A Binder for a NIPSNAP Family Protein, Mutation by Mutation

The target is a NIPSNAP family protein from Ramlibacter henchirensis, and the binder is a 64-residue minibinder.

Target sequence: MRARPRARVDWPSRRCRVRRLVVGMGTENKLGANGMIFELKRYVAHDGKAEALQQRFADKTIPVFRRVGIDLVQCWTAPAEPGVFYYLVRFPDEAASKQAWAAFAADPDWKAAKEASEKDGPLLASQSTVRLEPTSFSPQHHG

Starting binder sequence: SKEEFLASLTDRQYERLNEYMRRLRNARSREEKEAIIEEMKRYYADNEEVFQGFKEELEEEFLN

Predicted structure:
């Protein structure tokens, strides 16, 4: 029996109560501009798995990001780097980032997507993350 | 945390964790332990953020 108590994760419920507002475009859960952080993610697919990895991201990962409050700013491929995929997310602070990634990791739809897509092994060979903070001269954009 | 990491695992990922933990307990050098932890980082790359919290606990237990 490998059951885990998964219904006791408390912190995503506090972030999911408001469905009438566009989260990530307003200021409701922000601590202010000097607390905002960004994470630039670089995904490297296993050989032959790049299309599957990107399709899973589009079809499964992005909807889960939206549900758990991960603000996806942009994602890209790089023509000079086949099999590599980049995306940028942002959070009001490091605590929000940790909470959101924990909620993402435990999300049942995400876990089901992993199970279904990885019967023949993982799609993702490696990833790296660069934590970024705005500079005083950063352009001000509304994403 | 270890709890958040374990909650993220599929059954296949959990079985692989048992193998990794056995290898860590049997490793003879710091360099071997570091290599195993790095392999784990690659295998669990899909949820790197929760793995990072667990990795810190592994380093404290096996490398310090």
């Amino acid at each position: 029996m490998r059951a885990r108590p998964r219904a006791r994760v408390d912190w995503p419920s506090r972030r999911c109560r408001v469905r009438r507002l566009v989260v990530g475009m307003g200021t409701e859960n922000k601590l202010g501009a000097n607390g905002m952080i960004f994470e630039l993610k670089r995904y490297v697919a296993h050989d032959g798995k790049a299309e599957a990895l990107q399709q899973r991201f589009a079809d499964k990962t992005i909807p889960v990001f939206r549900r758990v409050g991960i603000d996806l700013v942009q994602c890209w491929t790089a023509p000079a780097e086949p099999g590599v995929f980049y995306y940028l997310v942002r959070f009001p602070d490091e605590a929000a980032s940790k909470q959101a990634w924990a909620a993402f990791a435990a999300d049942p739809d995400w876990k089901a997507a992993k199970e279904a897509s990885e019967k023949d092994g993982p799609l993702l060979a490696s990833q790296s993350t660069v934590r970024l903070e705005p500079t005083s001269f950063s352009p001000q954009h509304h994403g | 945390s270890k709890e958040e990491f374990l909650a993220s695992l599929t059954d296949r990922q959990y079985e692989r964790l048992n193998e990794y933990m056995r290898r860590l307990r049997n490793a003879r050098s710091r360099e071997e332990k570091e290599a195993i932890i790095e392999e784990m980082k690659r295998y669990y790359a899909d949820n790197e953020e929760v793995f990072q919290g667990f990795k810190e606990e592994l380093e404290e237990e096996f490398l310090n």

Structures and binding outcomes alike were computed, not measured, so every effect described here is a prediction.

1. The first mutant was E48Q. Binder residue E48 sat in the first turn of helix 4, where it packed against Q127 on a strand of the target. The mutation kept the side chain's size and removed its negative charge. Binding to the target was predicted to be impaired, and the starting design remained the baseline. Q48 could not be placed with confidence in the model, so the contacts give no clear reason for the loss.

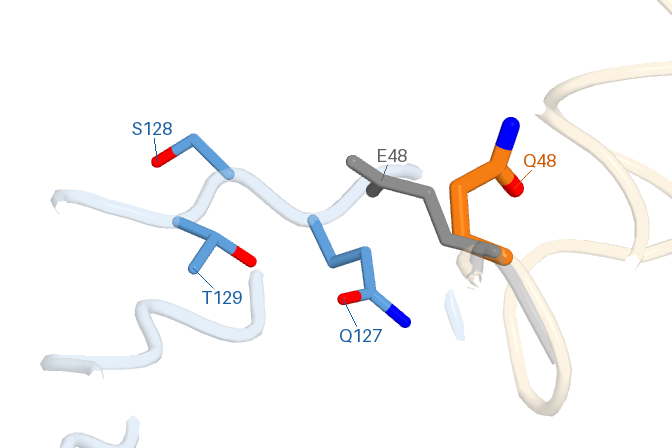
Close-up of E48Q, with the target's Q127, S128 and T129 in blue, the old side chain in gray and the new one in orange. Here and below, any dashes link polar atoms that lie close in one sampled model; the text follows the consensus of the predictions, so the two can differ.

2. The next mutant combined A7E + D11Y. A7, in helix 1 of the binder, made a hydrogen bond through its backbone to the target's K111, while D11, at the start of helix 2, only grazed the target's E115. Against the baseline, the pair likely lost on binding by a wide margin, and it was dropped. Neither new residue had a reliable modelled position. Glutamate is much larger than alanine and may have crowded a tight spot, but the two mutations came together and their effects cannot be separated.

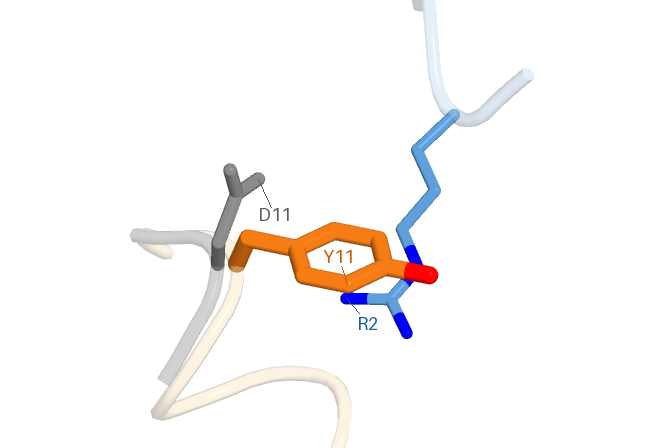
Close-up of D11Y, with the mutant laid onto the earlier design's pose and the target's R2 drawn.

3. Mutant Q13E changed a residue in helix 2 of the binder. Q13 made a hydrogen bond to K114, a lysine on a target helix. Once the mutation was made, the interaction with the target was predicted to be strengthened, and Q13E became the new baseline. E13 packed against K114 and formed a salt bridge with it, though it also lay near the target's E118, which carries the same charge. Binder residue D46 gave up its own salt bridge to K114, forming one with the target's R56 and packing on W110 and L124. The likely reason for the gain is that a negative charge suits a lysine better than a neutral amide does.

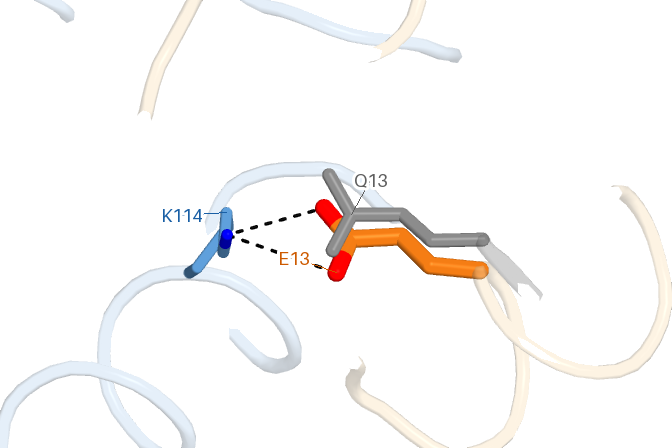
Close-up of Q13E beside the target's K114.

4. Mutant L9Y altered the loop between helices 1 and 2 of the binder. L9 made only marginal contact with the target's K111. The binding outlook was predicted to be strongly negative, and the baseline stood. The model gave no dependable position for Y9. So slight a contact does not explain so large a loss; perhaps the bulkier, partly polar tyrosine did not suit a place that held a leucine.

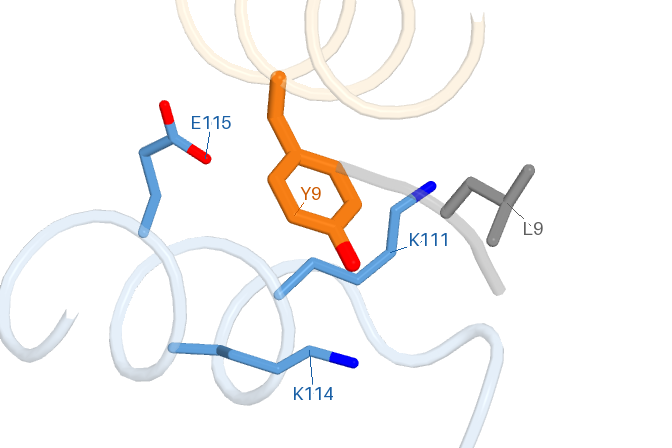
Close-up of L9Y, with the mutant laid onto the earlier design's pose and the target's K111, K114 and E115 drawn.

5. This mutant joined N47Q + E48Q, at neighboring positions where a loop leads into helix 4. N47 packed on the target's A105 and hydrogen-bonded to W110 and K114; E48 packed on Q127. Binding to the target was predicted to be improved, and both mutations were carried forward. Q47 kept only the hydrogen bond to K114, while Q48 still packed on Q127 and now hydrogen-bonded to both Q127 and T129. A neutral amide is a natural partner for such polar side chains, which may have helped. Yet E48Q alone had been predicted to weaken the starting design, so the gain cannot be assigned to either mutation.

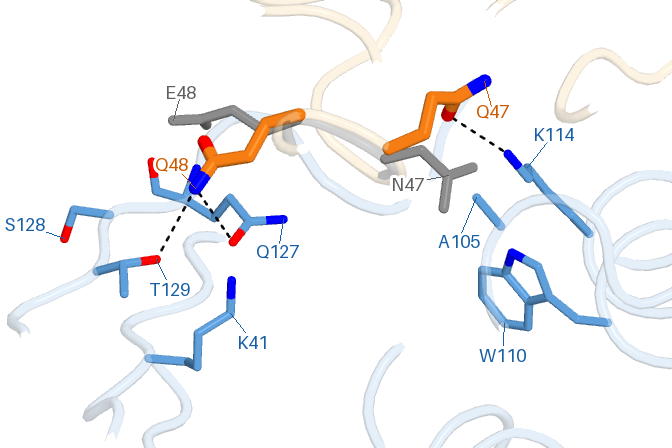
Close-up of N47Q + E48Q, with the target's K41, A105, W110, K114, Q127, S128 and T129 drawn.

6. The mutant S8N + A45Q enlarged two small residues. S8, in helix 1 of the binder, packed on the target's A105. A45, in the loop before helix 4, packed on L124 and made a backbone hydrogen bond to Q127. Against the baseline, this mutant likely lost on binding, and heavily, so it was set aside. Neither new side chain settled into a trustworthy position. Both were bulkier and more polar than the close-packed residues they replaced, which may be why, though the pair does not show which did the harm.

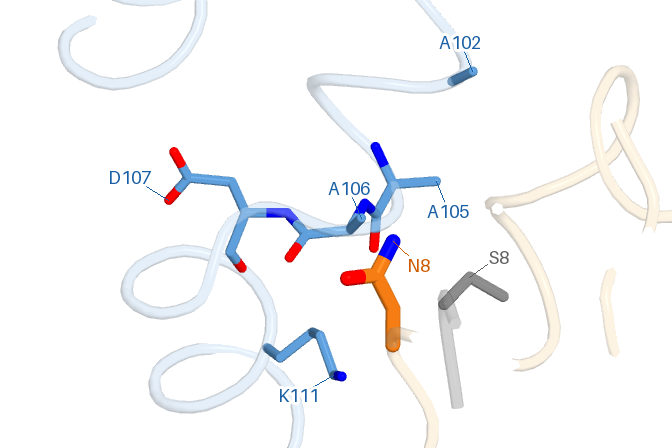
Close-up of S8N, with the mutant laid onto the earlier design's pose and the target's A102, A105, A106, D107 and K111 drawn.

7. Mutant Q48F returned to the start of helix 4. In the baseline, Q48 packed on the target's Q127 and hydrogen-bonded to Q127 and T129. With phenylalanine there, the interaction with the target was predicted to be undermined, and Q48 was kept. F48 still packed on Q127, but both hydrogen bonds were gone. Its side chain has no group to replace them, which probably accounts for the loss.

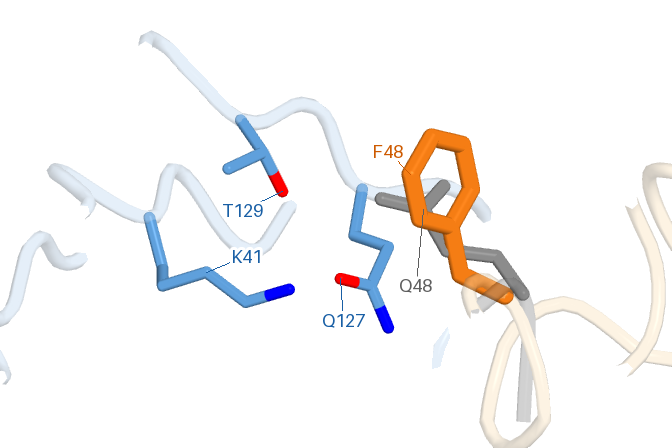
Close-up of Q48F, with the old binder laid onto the new pose and the target's K41, Q127 and T129 drawn.

8. The next mutant was E13Y + R42H. E13 packed on the target's K114 and formed a salt bridge with it, close to the like-charged E118. R42, in helix 3, brushed against the target's L124 and A125. The binding outlook was predicted to be positive, and the pair became the new baseline. Y13 packed on K114 and E115 and hydrogen-bonded to E118, while H42 still made only faint contact. The binder also shifted: D46 regained its salt bridge with K114, T10 stopped packing on K114 and E115, and Q47 lost its hydrogen bond to K114. A likely benefit is that tyrosine, being neutral, replaced a repulsion near E118 with a hydrogen bond, although the contribution of R42H was not isolated.

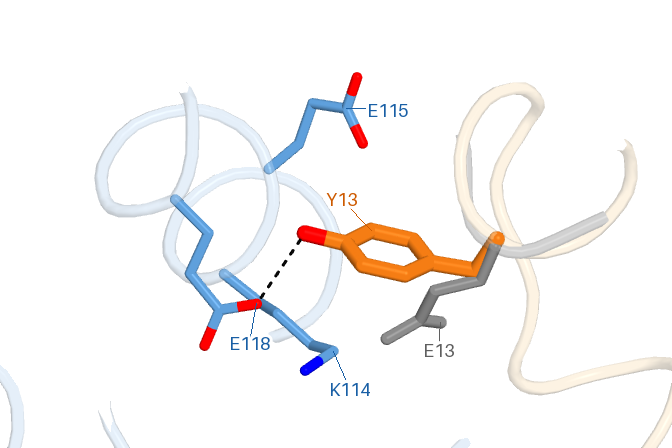
Close-up of E13Y, with the old binder laid onto the new pose and the target's K114, E115 and E118 drawn.

9. Mutant A7K + R25S came next. A7 again offered its backbone hydrogen bond to the target's K111, and R25, in helix 2, just reached the target's R8. Binding to the target was predicted to be severely impaired, and the baseline was unchanged. Neither replacement was confidently placed. Lysine, like the glutamate tried earlier at this position, is long and charged where alanine is small, so crowding is again plausible; R25S may also have contributed.

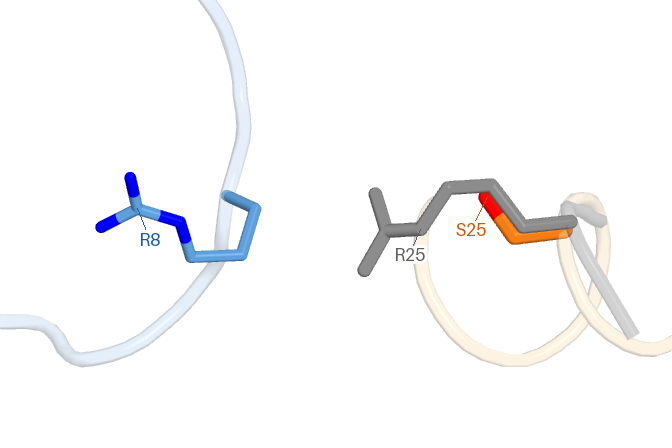
Close-up of R25S, with the mutant laid onto the earlier design's pose and the target's R8 drawn.

10. The mutant Y14L + A45L placed leucine at two contact positions. Y14, in helix 2 of the binder, packed on the target's W11. A45 packed on L124 and S126 and made its backbone hydrogen bond to Q127. Against the baseline, the pair likely lost on binding by a large margin and was not kept. L45 retained those contacts and added A125, but L14 packed on the target's A7 and V9 instead of W11. The binder shifted, and L6, Y43 and D46 lost their packing on W11, P122 and L124 respectively. Loss of the aromatic pairing between Y14 and W11 is a reasonable suspect, not a proven one.

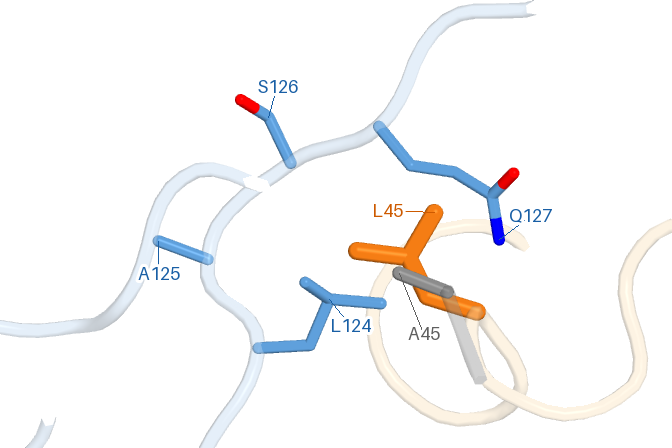
Close-up of A45L, with the target's L124, A125, S126 and Q127 drawn.

11. Mutant E4L + L9E exchanged a charged residue for a greasy one and the reverse. E4, in helix 1 of the binder, packed on the target's A102, while L9 had only its slight contact with K111. Once both mutations were made, the interaction with the target was predicted to be badly undermined, and the baseline held. The model placed neither residue reliably. A charge at position 9, in place of a hydrophobic side chain, may have been costly, but E4L could equally be responsible.

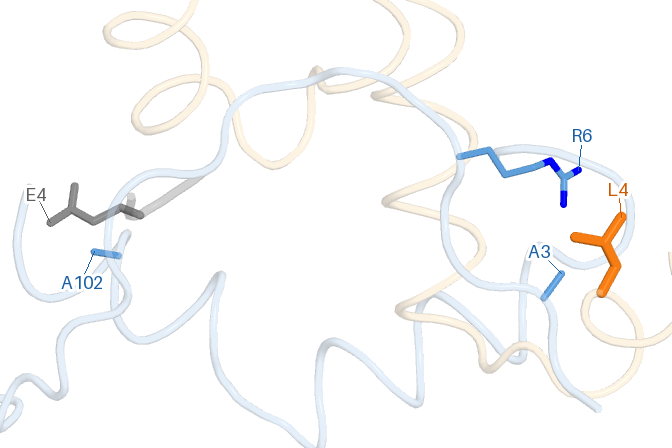
Close-up of E4L, with the mutant laid onto the earlier design's pose and the target's A3, R6 and A102 drawn.

12. Mutant Y13L tested the tyrosine on its own. Y13 packed on the target's K114 and E115 and hydrogen-bonded to E118. The binding outlook was predicted to be strongly negative, and Y13 stayed. L13 packed on K114 alone. The binder shifted too, costing L6 its packing on W11 and R12 its hydrogen bond to the backbone of E115. Leucine has neither an aromatic ring nor a hydrogen-bonding group, so it probably could not do tyrosine's work among these charged residues.

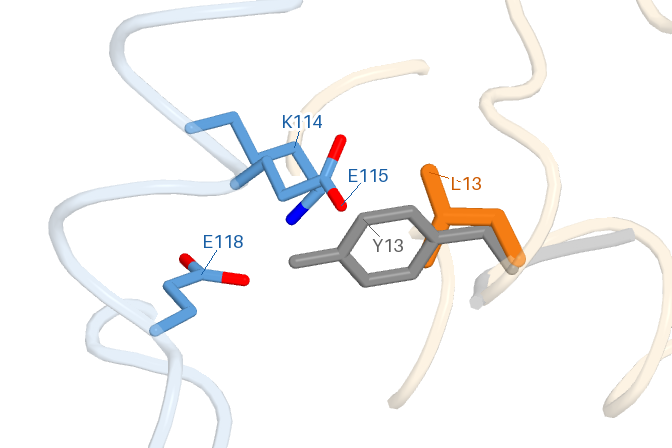
Close-up of Y13L, with the target's K114, E115 and E118 drawn.

13. Mutant E49D shortened an acidic side chain in helix 4 of the binder. E49 formed a salt bridge with the target's K41 and packed on W101. Binding to the target was predicted to be impaired, and E49 was retained. D49 kept both contacts but also came near the like-charged E39 of the target, and in the shifted pose L6 no longer packed on W11. Since the charge was unchanged, the shorter reach of aspartate is the likeliest cause.

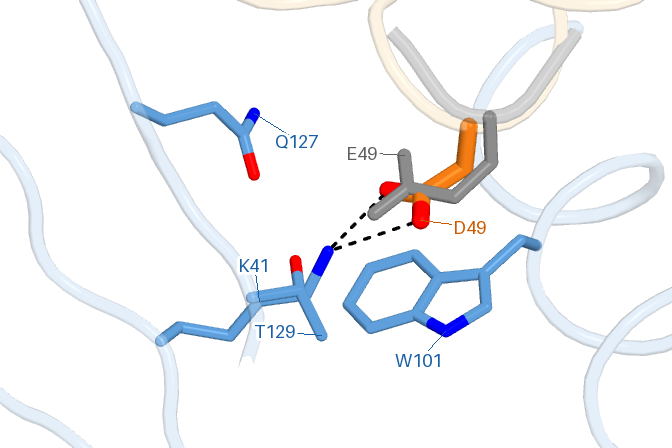
Close-up of E49D, with the target's K41, W101, Q127 and T129 drawn.

14. Mutant M21S changed a residue in the middle of helix 2 that had no steady contact with the target. Against the baseline, it likely lost on binding, and by a great deal, so M21 was kept. S21 had no confident position. Target contacts cannot explain this result; a hydrophobic methionine may instead help hold the binder's own helices together, a role that small, polar serine would fill poorly.

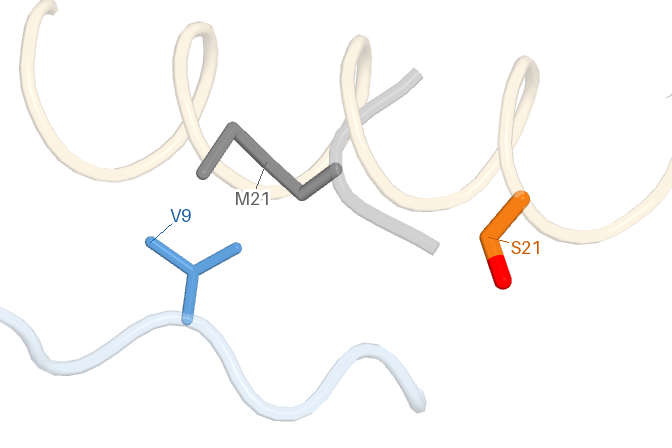
Close-up of M21S, with the mutant laid onto the earlier design's pose and the target's V9 drawn.

15. The mutant Y14D + E49A altered two contact residues at once: Y14, which packed on the target's W11, and E49, which paired with K41 and packed on W101. With both changed, the interaction with the target was predicted to be greatly undermined, and the baseline remained. Neither new side chain was placed dependably. The mutant gave up an aromatic ring at one position and a negative charge at the other, and either loss could have mattered.

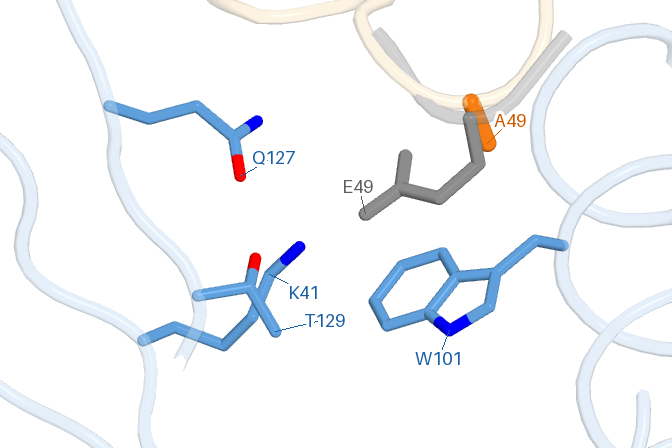
Close-up of E49A, with the mutant laid onto the earlier design's pose and the target's K41, W101, Q127 and T129 drawn.

16. The mutant Y14A + D46G trimmed two side chains. Y14 packed on the target's W11. D46, in the loop before helix 4, formed salt bridges with R56 and K114 and packed on W110, K114 and L124, despite lying near the like-charged E118. The binding outlook was predicted to be strongly negative, and neither mutation was adopted. A14 had no steady target contact, and G46 only skimmed K114, L124 and Q127. In the shifted pose L6 lost W11 and Y13 lost its packing on E115, while T10 gained packing on E115. Glycine has no side chain with which to pair with R56 or K114, a likely part of the loss alongside the missing tyrosine ring.

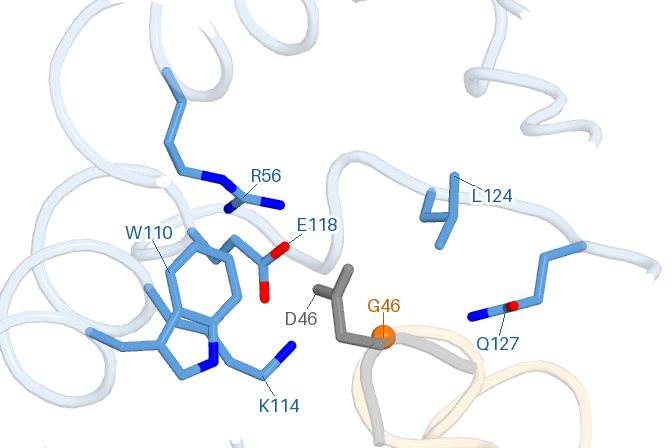
Close-up of D46G, with the target's R56, W110, K114, E118, L124 and Q127 drawn.

The best design overall was therefore the mutant from paragraph 8, which differs from the starting binder by Q13Y, R42H, N47Q and E48Q. It was predicted to bind far better than the start.

Final binder sequence: SKEEFLASLTDRYYERLNEYMRRLRNARSREEKEAIIEEMKHYYADQQEVFQGFKEELEEEFLN

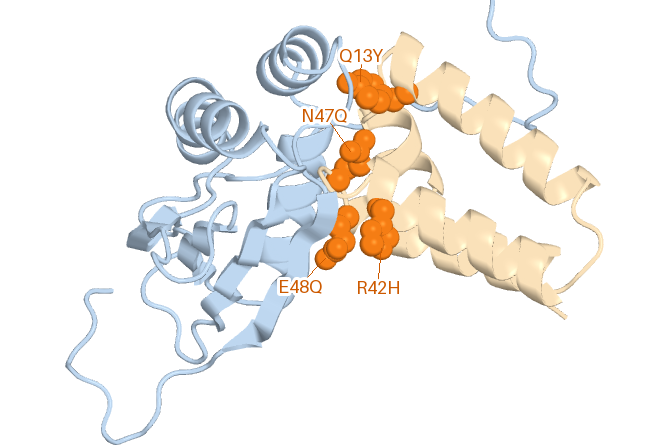
The whole final complex, with the target in pale blue, the binder in pale orange and the side chains that differ from the start as orange spheres.

What this target wants from a binder, as far as the predictions go, is a set of well-matched polar and aromatic contacts around a close-fitting helix. Position 13 of the binder faces the target's K114, E115 and E118. Glutamate was favored there over glutamine, the mutant that introduced tyrosine did better still, and leucine alone was much worse; the predictions favor a side chain that can both pack and hydrogen-bond. Position 49 favors a full-length glutamate to reach K41 and W101, since even aspartate cost binding. At position 48, glutamine beside Q47 is favored over phenylalanine, although glutamine alone did not help the starting design.

Other lessons carry more doubt. Y14 appears to want its aromatic ring against the target's W11, and D46 its acid near R56 and K114, but every mutation at these positions was made in company. The same is true of A7, S8 and A45, where the predictions favor keeping residues small. L9 and M21 hardly touch the target, yet replacing either one alone was predicted to be very costly, so both are best left hydrophobic. What to avoid, then, is bulk where the helix and loop lie close to the target, greasy side chains where hydrogen bonds are available, and polar replacements for hydrophobic residues merely because they seem to lie outside the interface.